# Editing a minibinder against a HEAT repeat protein

The target was a HEAT repeat domain-containing protein from Streptosporangiaceae, and the sequence used may be just one domain of it. The site spanned several helices and their connecting loops, mixing exposed hydrophobic side chains with polar and charged ones.

Target sequence: MEVVKDYPDTRFGVALNKTVPIEVLRELARDKDSRVRSMVAPKNKATADILASLADDEDEGIHQQVAGHTNTPTEVVVPLLEDSWEEVRQMARWNLARRGHSIE

Starting binder, 86 residues: SEKEKVKEAAKAAKKLYEKYKGNSAEAHFLLYRSVRKEASKILKGSELFFRFNQLMQTDEGEDAYESGDSEKLSKVVLKIFKKLMQ

Co-folded model of the target and the binder:
Amino acid sequence: MEVVKDYPDTRFGVALNKTVPIEVLRELARDKDSRVRSMVAPKNKATADILASLADDEDEGIHQQVAGHTNTPTEVVVPLLEDSWEEVRQMARWNLARRGHSIE
Amino acid sequence: SEKEKVKEAAKAAKKLYEKYKGNSAEAHFLLYRSVRKEASKILKGSELFFRFNQLMQTDEGEDAYESGDSEKLSKVVLKIFKKLMQ
């Protein structure tokens, strides 16, 4: 898997795989390499707990993806309205608007 | 104007696809990160980047992302930008 020698992009390939087991995706969401973690964030398979874990990530790009993700729980998106990065705050605002309003 | 920003984002995406053209998972990843970063910058302050995200979460967008095929991804991303220009 991630330890397969001579497969230089093994973790990237696993993260992209449609049939990756959720438990594997959970481990990749906690990978030491932020590139691996950032590949998990956009997946529709990313569950609420995976996205909540990624909301605490150091990477602002991961925060932005979490803030805009359909599966991110509302209680996880709300704190991102006060994230240090404006792009994250904007994504959170639009995502919450889509969830909470019947915009005429 | 927002249409002009989308056109700029599409041009940037096309240039990035030419730079990172390849089939490896690494090339696919570099393409994805670069396109998102550039589109987010160009579309800063616009709901259109949020809409781009939403369209990437459709079956078509997800399939392209998960394919590991940079050419397939580029076609879908540019198709999405075309939709946003309408």

Binder helix 2 began against target F12, L16 and M39, helix 3 against target M91 and W94, and helix 4 against the target loop around N44. All structures and outcomes here were computed, and none was checked by experiment. Each variant was built on the incumbent, the best design up to that point. Edits always came in pairs, so neither could be judged alone.

## 1. T58S and E62L

This variant was expected to bind more weakly than the incumbent, the starting design. Binder E62, on helix 4, had hydrogen-bonded to target N44, including its backbone. Leucine still touched N44 but could not make those bonds, a likely cost. In the preceding binder loop, S58 lost threonine's faint contact with the same target residue.

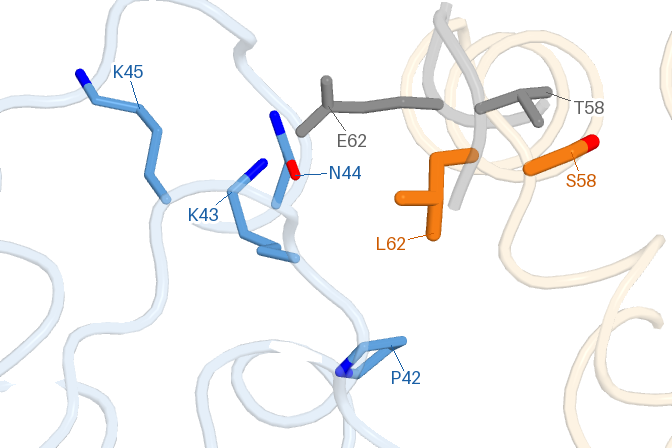
Binder edits E62L and T58S near target P42, K43, N44 and K45, with old side chains in gray, new ones in orange and target residues in blue. In every panel, a dashed line is a polar contact in that particular model; a bond that most other predictions lack is treated as absent in the text.

## 2. A25P and F50P

Predicted call for this pair: enhanced binding, making it the incumbent. On binder helix 2, P25 kept alanine's contact with target F12 and added G13. On helix 3, P50 retained target M91 and W94 but gave up N95 and R98, while binder Q54 settled against W94. Proline's compact ring may have suited these shallow surfaces, and both positions lay early in a helix, where proline is more easily accommodated.

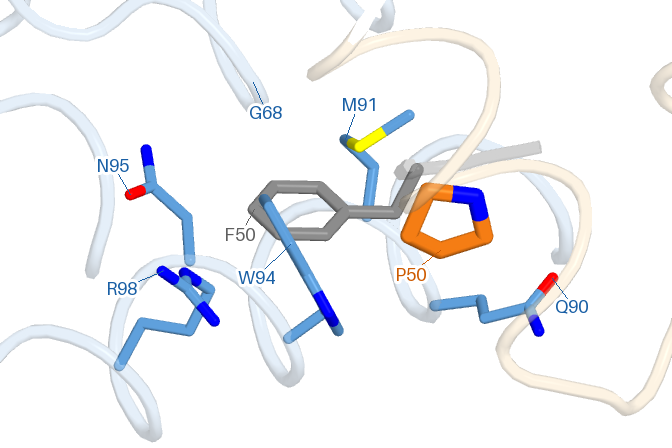
Binder edit F50P beside target Q90, M91, W94, N95 and R98.

## 3. Y32N and R33M

Against the target, this variant showed a loss in predicted affinity and was dropped. On binder helix 2, Y32 had rested against target P42 and hydrogen-bonded to Q65, whereas the shorter asparagine held neither. R33M exchanged a salt bridge with target D59 for contact with S38, apparently too little compensation.

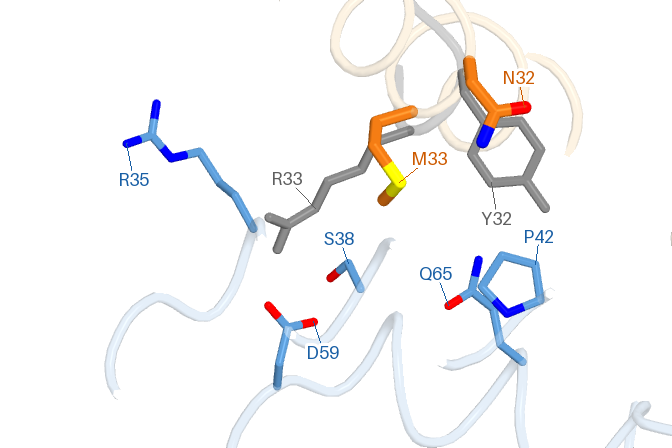
Binder edits R33M and Y32N near target S38, P42, D59 and Q65.

## 4. S40A and Q57M

The modelled binding of this variant fell below the incumbent's. A40, on binder helix 2, lacked the hydroxyl that had bonded to target Q64. On helix 3, M57 lay against target H69 and kept the backbone bond to N44, but lost glutamine's bonds to G68 and T70. A nonpolar side chain seemed a poor partner for these polar groups.

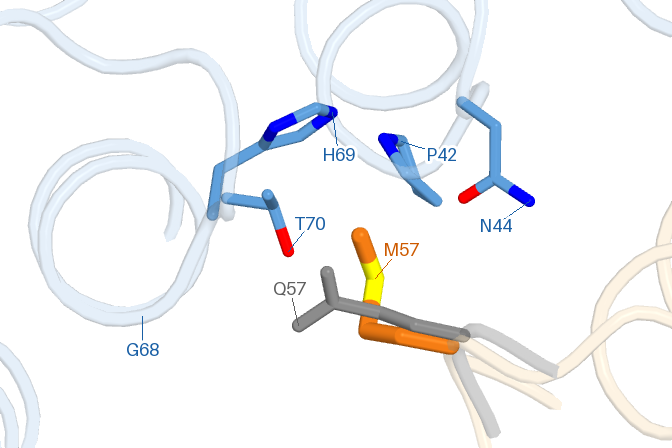
Binder edit Q57M beside target N44, G68, H69 and T70.

## 5. K44I and E62Q

Predicted call: improved binding, and both edits were carried forward. In a binder loop, I44 replaced a salt bridge to target E86 with close contact along E86, E87 and Q90. Binder Q62 kept the bonds to target N44, added one to the P42 backbone and touched K43. An amide can donate hydrogen bonds as well as accept them, which may explain why it suited this loop.

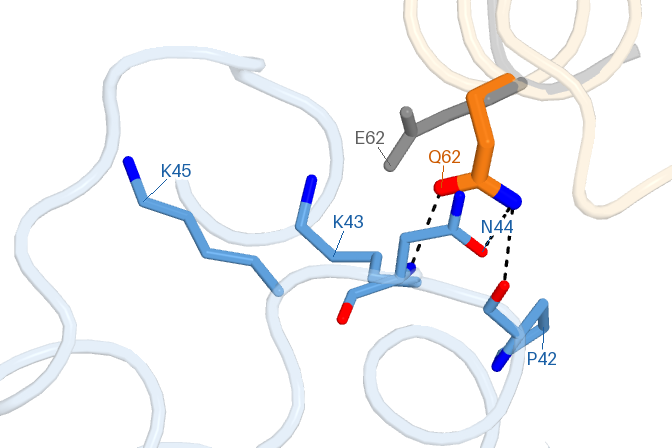
Binder edit E62Q beside target P42, K43, N44 and K45.

## 6. E26D and Y65D

This variant brought a loss in computed affinity and was set aside. Binder Y65, on helix 4, had covered target L16, P42 and K43 and bonded to the M39 backbone. Aspartate only grazed this largely hydrophobic patch. On helix 2, D26 kept a salt bridge to target R35 but lost F12 and sat near the like charge of D9.

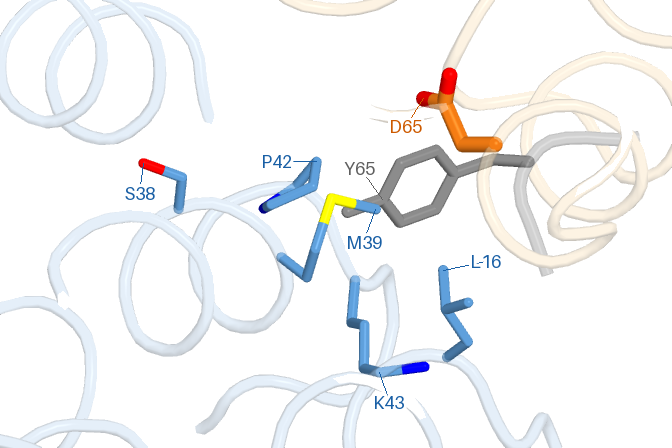
Binder edit Y65D near target L16, M39, P42 and K43.

## 7. S40D and N53L

Weaker binding than the incumbent was expected from this pair. Binder D40 touched target M91 instead of bonding to Q64. On helix 3, L53 reached target W94 but gave up asparagine's M91 contact and its bond to the G68 backbone. The new contacts presumably did not repay the lost hydrogen bonds.

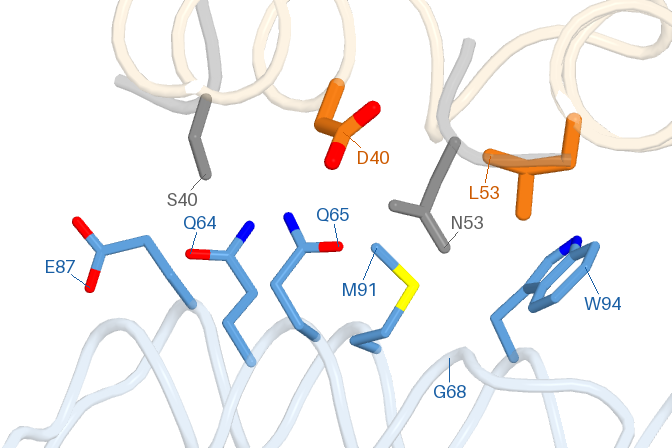
Binder edits N53L and S40D near target Q64, G68, M91 and W94.

## 8. F29L and L43M

Predicted call: essentially no effect on binding, so the incumbent stayed. On binder helix 2, L29 kept target R35 and M39 while losing S38, suggesting that an aromatic ring was not essential. Binder L43 had only brushed target Q90, so methionine's lack of a lasting contact probably mattered little.

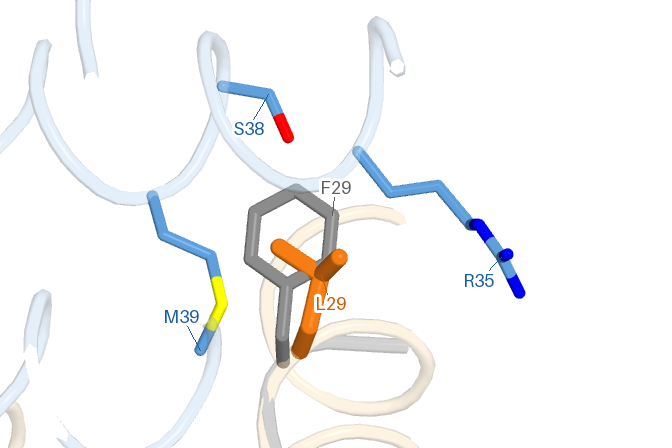
Binder edit F29L beside target R35, S38 and M39.

## 9. S40Q and F49G

Modelled against the target, this variant lost affinity and was not kept. Binder Q40 preserved the hydrogen bond to target Q64. On helix 3, F49 had lain against target Q64 and M91, while glycine scarcely reached M91. Removing the ring, and putting a flexible residue in a helix, was the likelier cause.

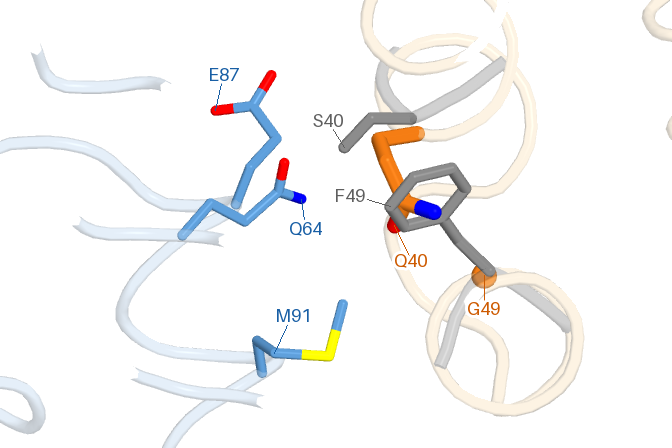
Binder edits S40Q and F49G near target Q64, E87 and M91.

## 10. F29Y and L43I

This variant was predicted to bind less well than the incumbent. Binder Y29 gained a hydrogen bond to target S38 but lost R35, and I43 remained marginal at target Q90. Binder S40 also lost its bond to target Q64, so the new hydroxyl may have come at the price of fit elsewhere.

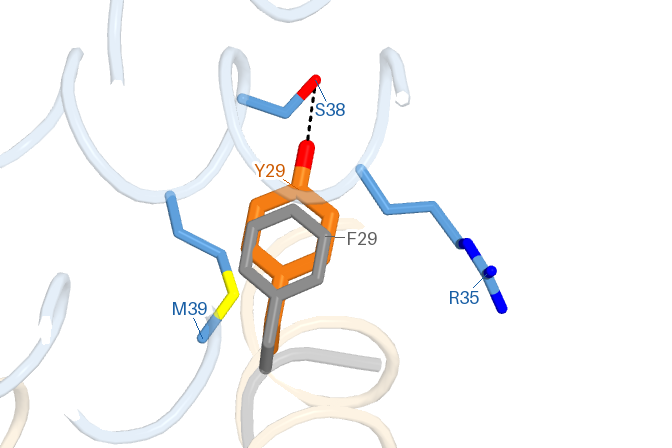
Binder edit F29Y beside target R35, S38 and M39.

## 11. L43A and D63Y

Predicted call: reduced binding, leaving the incumbent in place. Binder A43, like leucine, hardly met target Q90. On helix 4, Y63 leaned against target K18 where aspartate had formed a salt bridge. Losing that charge pairing was the more evident cost.

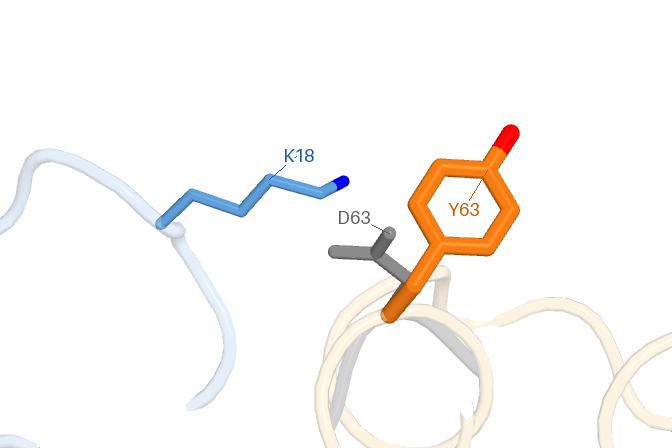
Binder edit D63Y beside target K18.

## 12. Q57N and D63E

This variant registered a loss in predicted affinity and was dropped. Both edits kept the chemistry but changed the length. The shorter binder N57 held only the backbone bond to target N44, losing G68 and T70, while the longer E63 no longer paired with target K18. Reach appeared to matter along with polarity.

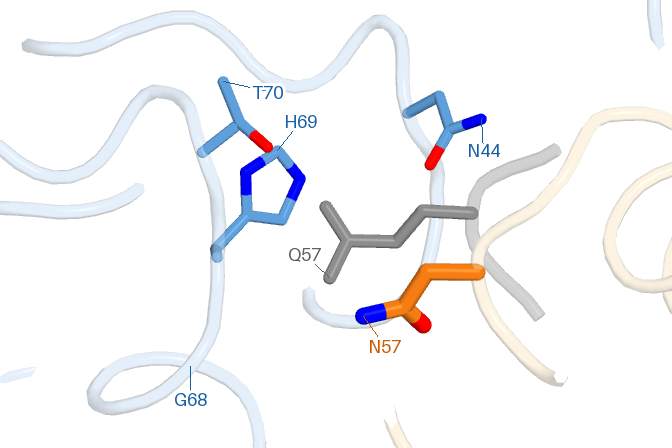
Binder edit Q57N near target N44, G68, H69 and T70.

## 13. E26V and E47D

This variant was expected to bind more strongly than the incumbent, and replaced it. Binder V26 kept target F12 but gave up the R35 salt bridge. On helix 3, D47 touched target W94 as glutamate had. The contacts did not explain the gain, though valine may have helped by removing a negative charge near target D9.

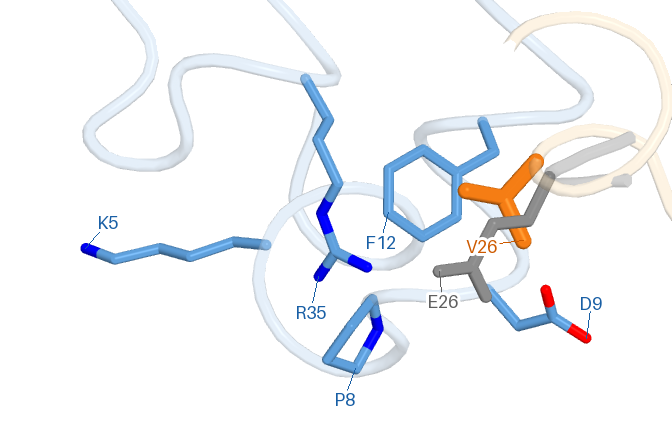
Binder edit E26V near target D9, F12 and R35.

## 14. H28A and Y65R

Predicted call: reduced binding, so neither edit was kept. On binder helix 2, A28 lost histidine's contact with target L16. Binder R65 bonded to target N44 and the P42 backbone but left L16 and M39, while binder Q62 lost its own bond to that backbone. Uncovering target L16 from both sides probably outweighed the new bonds.

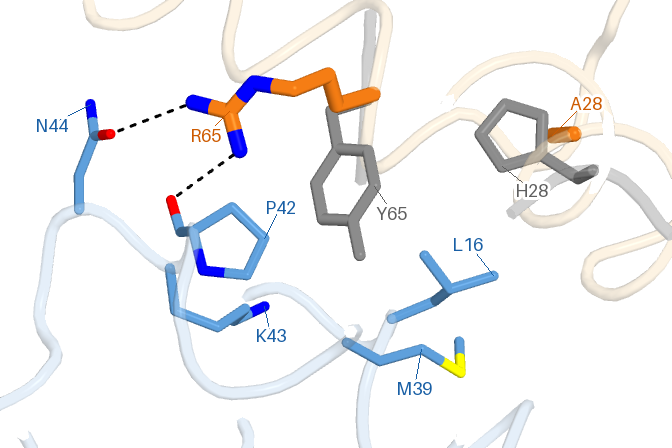
Binder edits Y65R and H28A near target L16, M39, P42 and N44.

## 15. F29W and N53I

Computed affinity declined for this variant, and the incumbent stood. Binder W29 added contact with target R35 and a bond to S38, while I53 kept target M91. However, binder R36 lost its bond to target Q65, and binder Q57 its bond to the T70 backbone. The bulkier side chains may have disturbed how the helices were seated.

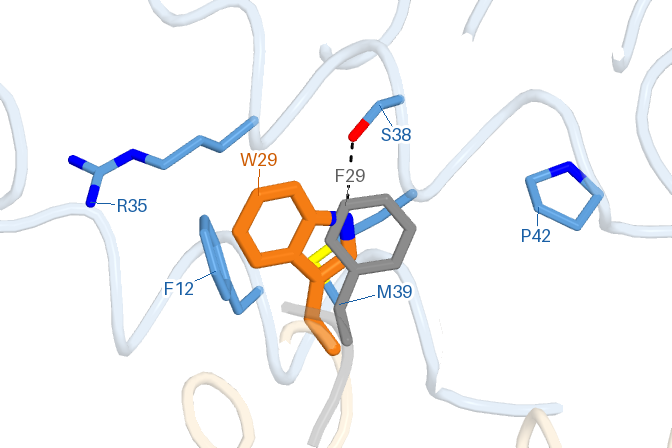
Binder edit F29W beside target R35, S38 and M39.

## 16. R36K and E66V

This variant was expected to bind far more weakly than the incumbent. On binder helix 2, K36 still bonded to target Q65 but no longer lay along it. On helix 4, V66 kept target K18 while losing L16 and the K43 salt bridge, and binder Q62 lost a bond to target N44. A loosened helix 4 could account for much of the drop.

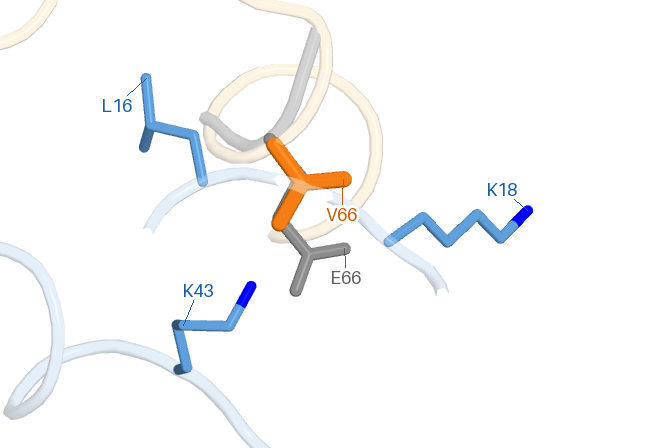
Binder edit E66V near target L16, K18 and K43.

## 17. P25I and R36F

Predicted call: diminished binding, and the pair was discarded. Binder I25 kept target F12 but not G13. Binder F36 lay against target Q64 and Q65 without arginine's hydrogen bond, and binder S40 and F49 both lost Q64. The ring may have displaced its neighbours from that glutamine.

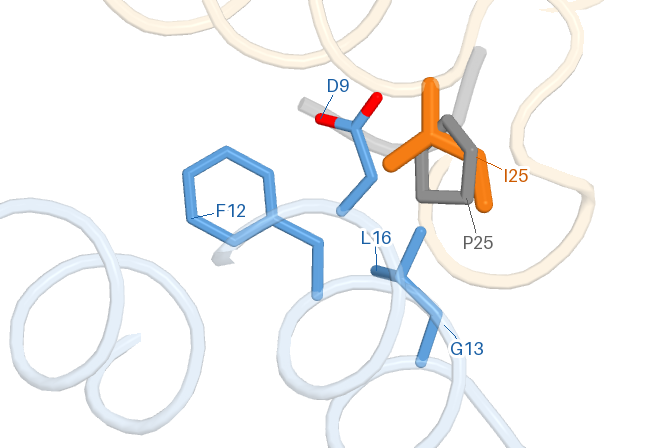
Binder edit P25I near target F12, G13 and L16.

## 18. S40P and Y65N

This variant showed a large loss in predicted affinity and was not kept. Binder P40 lost the bond to target Q64 and, sitting late in helix 2, may have distorted it. Binder N65 only skimmed target L16 and M39, leaving tyrosine's patch poorly covered. Contacts with target F12 and W94 slipped too, suggesting a broad shift.

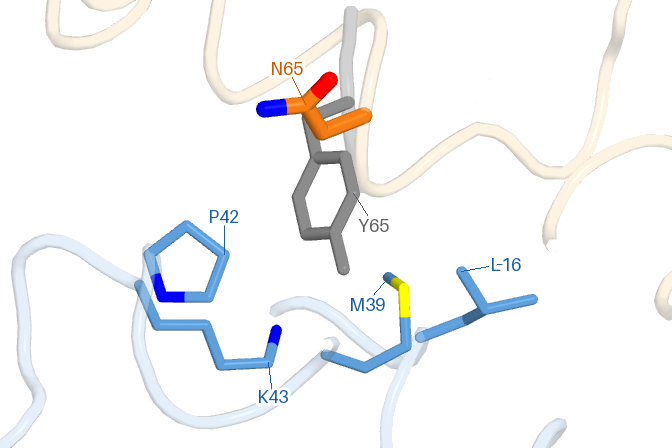
Binder edit Y65N near target L16, M39, P42 and K43.

## 19. R36V and N53Q

Modelled binding for this variant was weaker than the incumbent's. Binder V36 hardly reached target Q65. Binder Q53 bonded to that residue's backbone and touched G68 and M91, but bonds from binder S40 to target Q64 and binder Q62 to target N44 disappeared. The local gain apparently did not offset these losses.

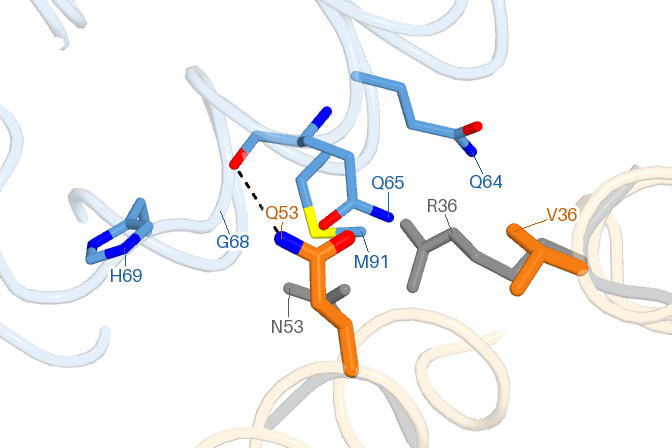
Binder edits N53Q and R36V near target Q64, Q65, G68 and M91.

## The final design

Variant 13 was the best overall, carrying A25P, E26V, K44I, E47D, F50P and E62Q. Its interface was predicted with confidence, and its modelled binding was far better than the starting design's.

Final binder: SEKEKVKEAAKAAKKLYEKYKGNSPVAHFLLYRSVRKEASKILIGSDLFPRFNQLMQTDEGQDAYESGDSEKLSKVVLKIFKKLMQ

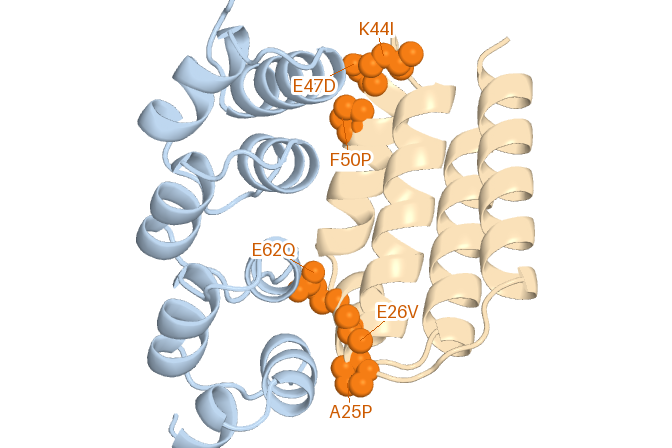
The final complex, with the target in pale blue, the binder in pale orange and side chains that differ from the start as orange spheres.

## What this target wanted from a binder

Within the limits of paired edits, the predictions favored compact nonpolar side chains on the target's exposed hydrophobic surfaces: binder P25 and V26 at target F12, and binder P50 beside F49 at target M91 and W94. Binder Y65 and H28 covered target L16, and binder position 29 accepted phenylalanine or leucine against target M39. Binder I44 was accommodated along target E86 and E87.

At polar surfaces, the predictions favored hydrogen-bonding groups of the right length: binder Q57 and Q62 at the target loops around T70 and N44, and binder R36 and S40 at target Q65 and Q64. Acidic binder D63 and E66 paired with target K18 and K43.

On the binder, the predictions argued against losing the rings at 32, 49 or 65, placing larger aromatics at 29, replacing N53, or putting nonpolar side chains at 57 or 62. The steepest predicted losses came with R36K/E66V and S40P/Y65N, each of which disturbed helices 2 and 4 together.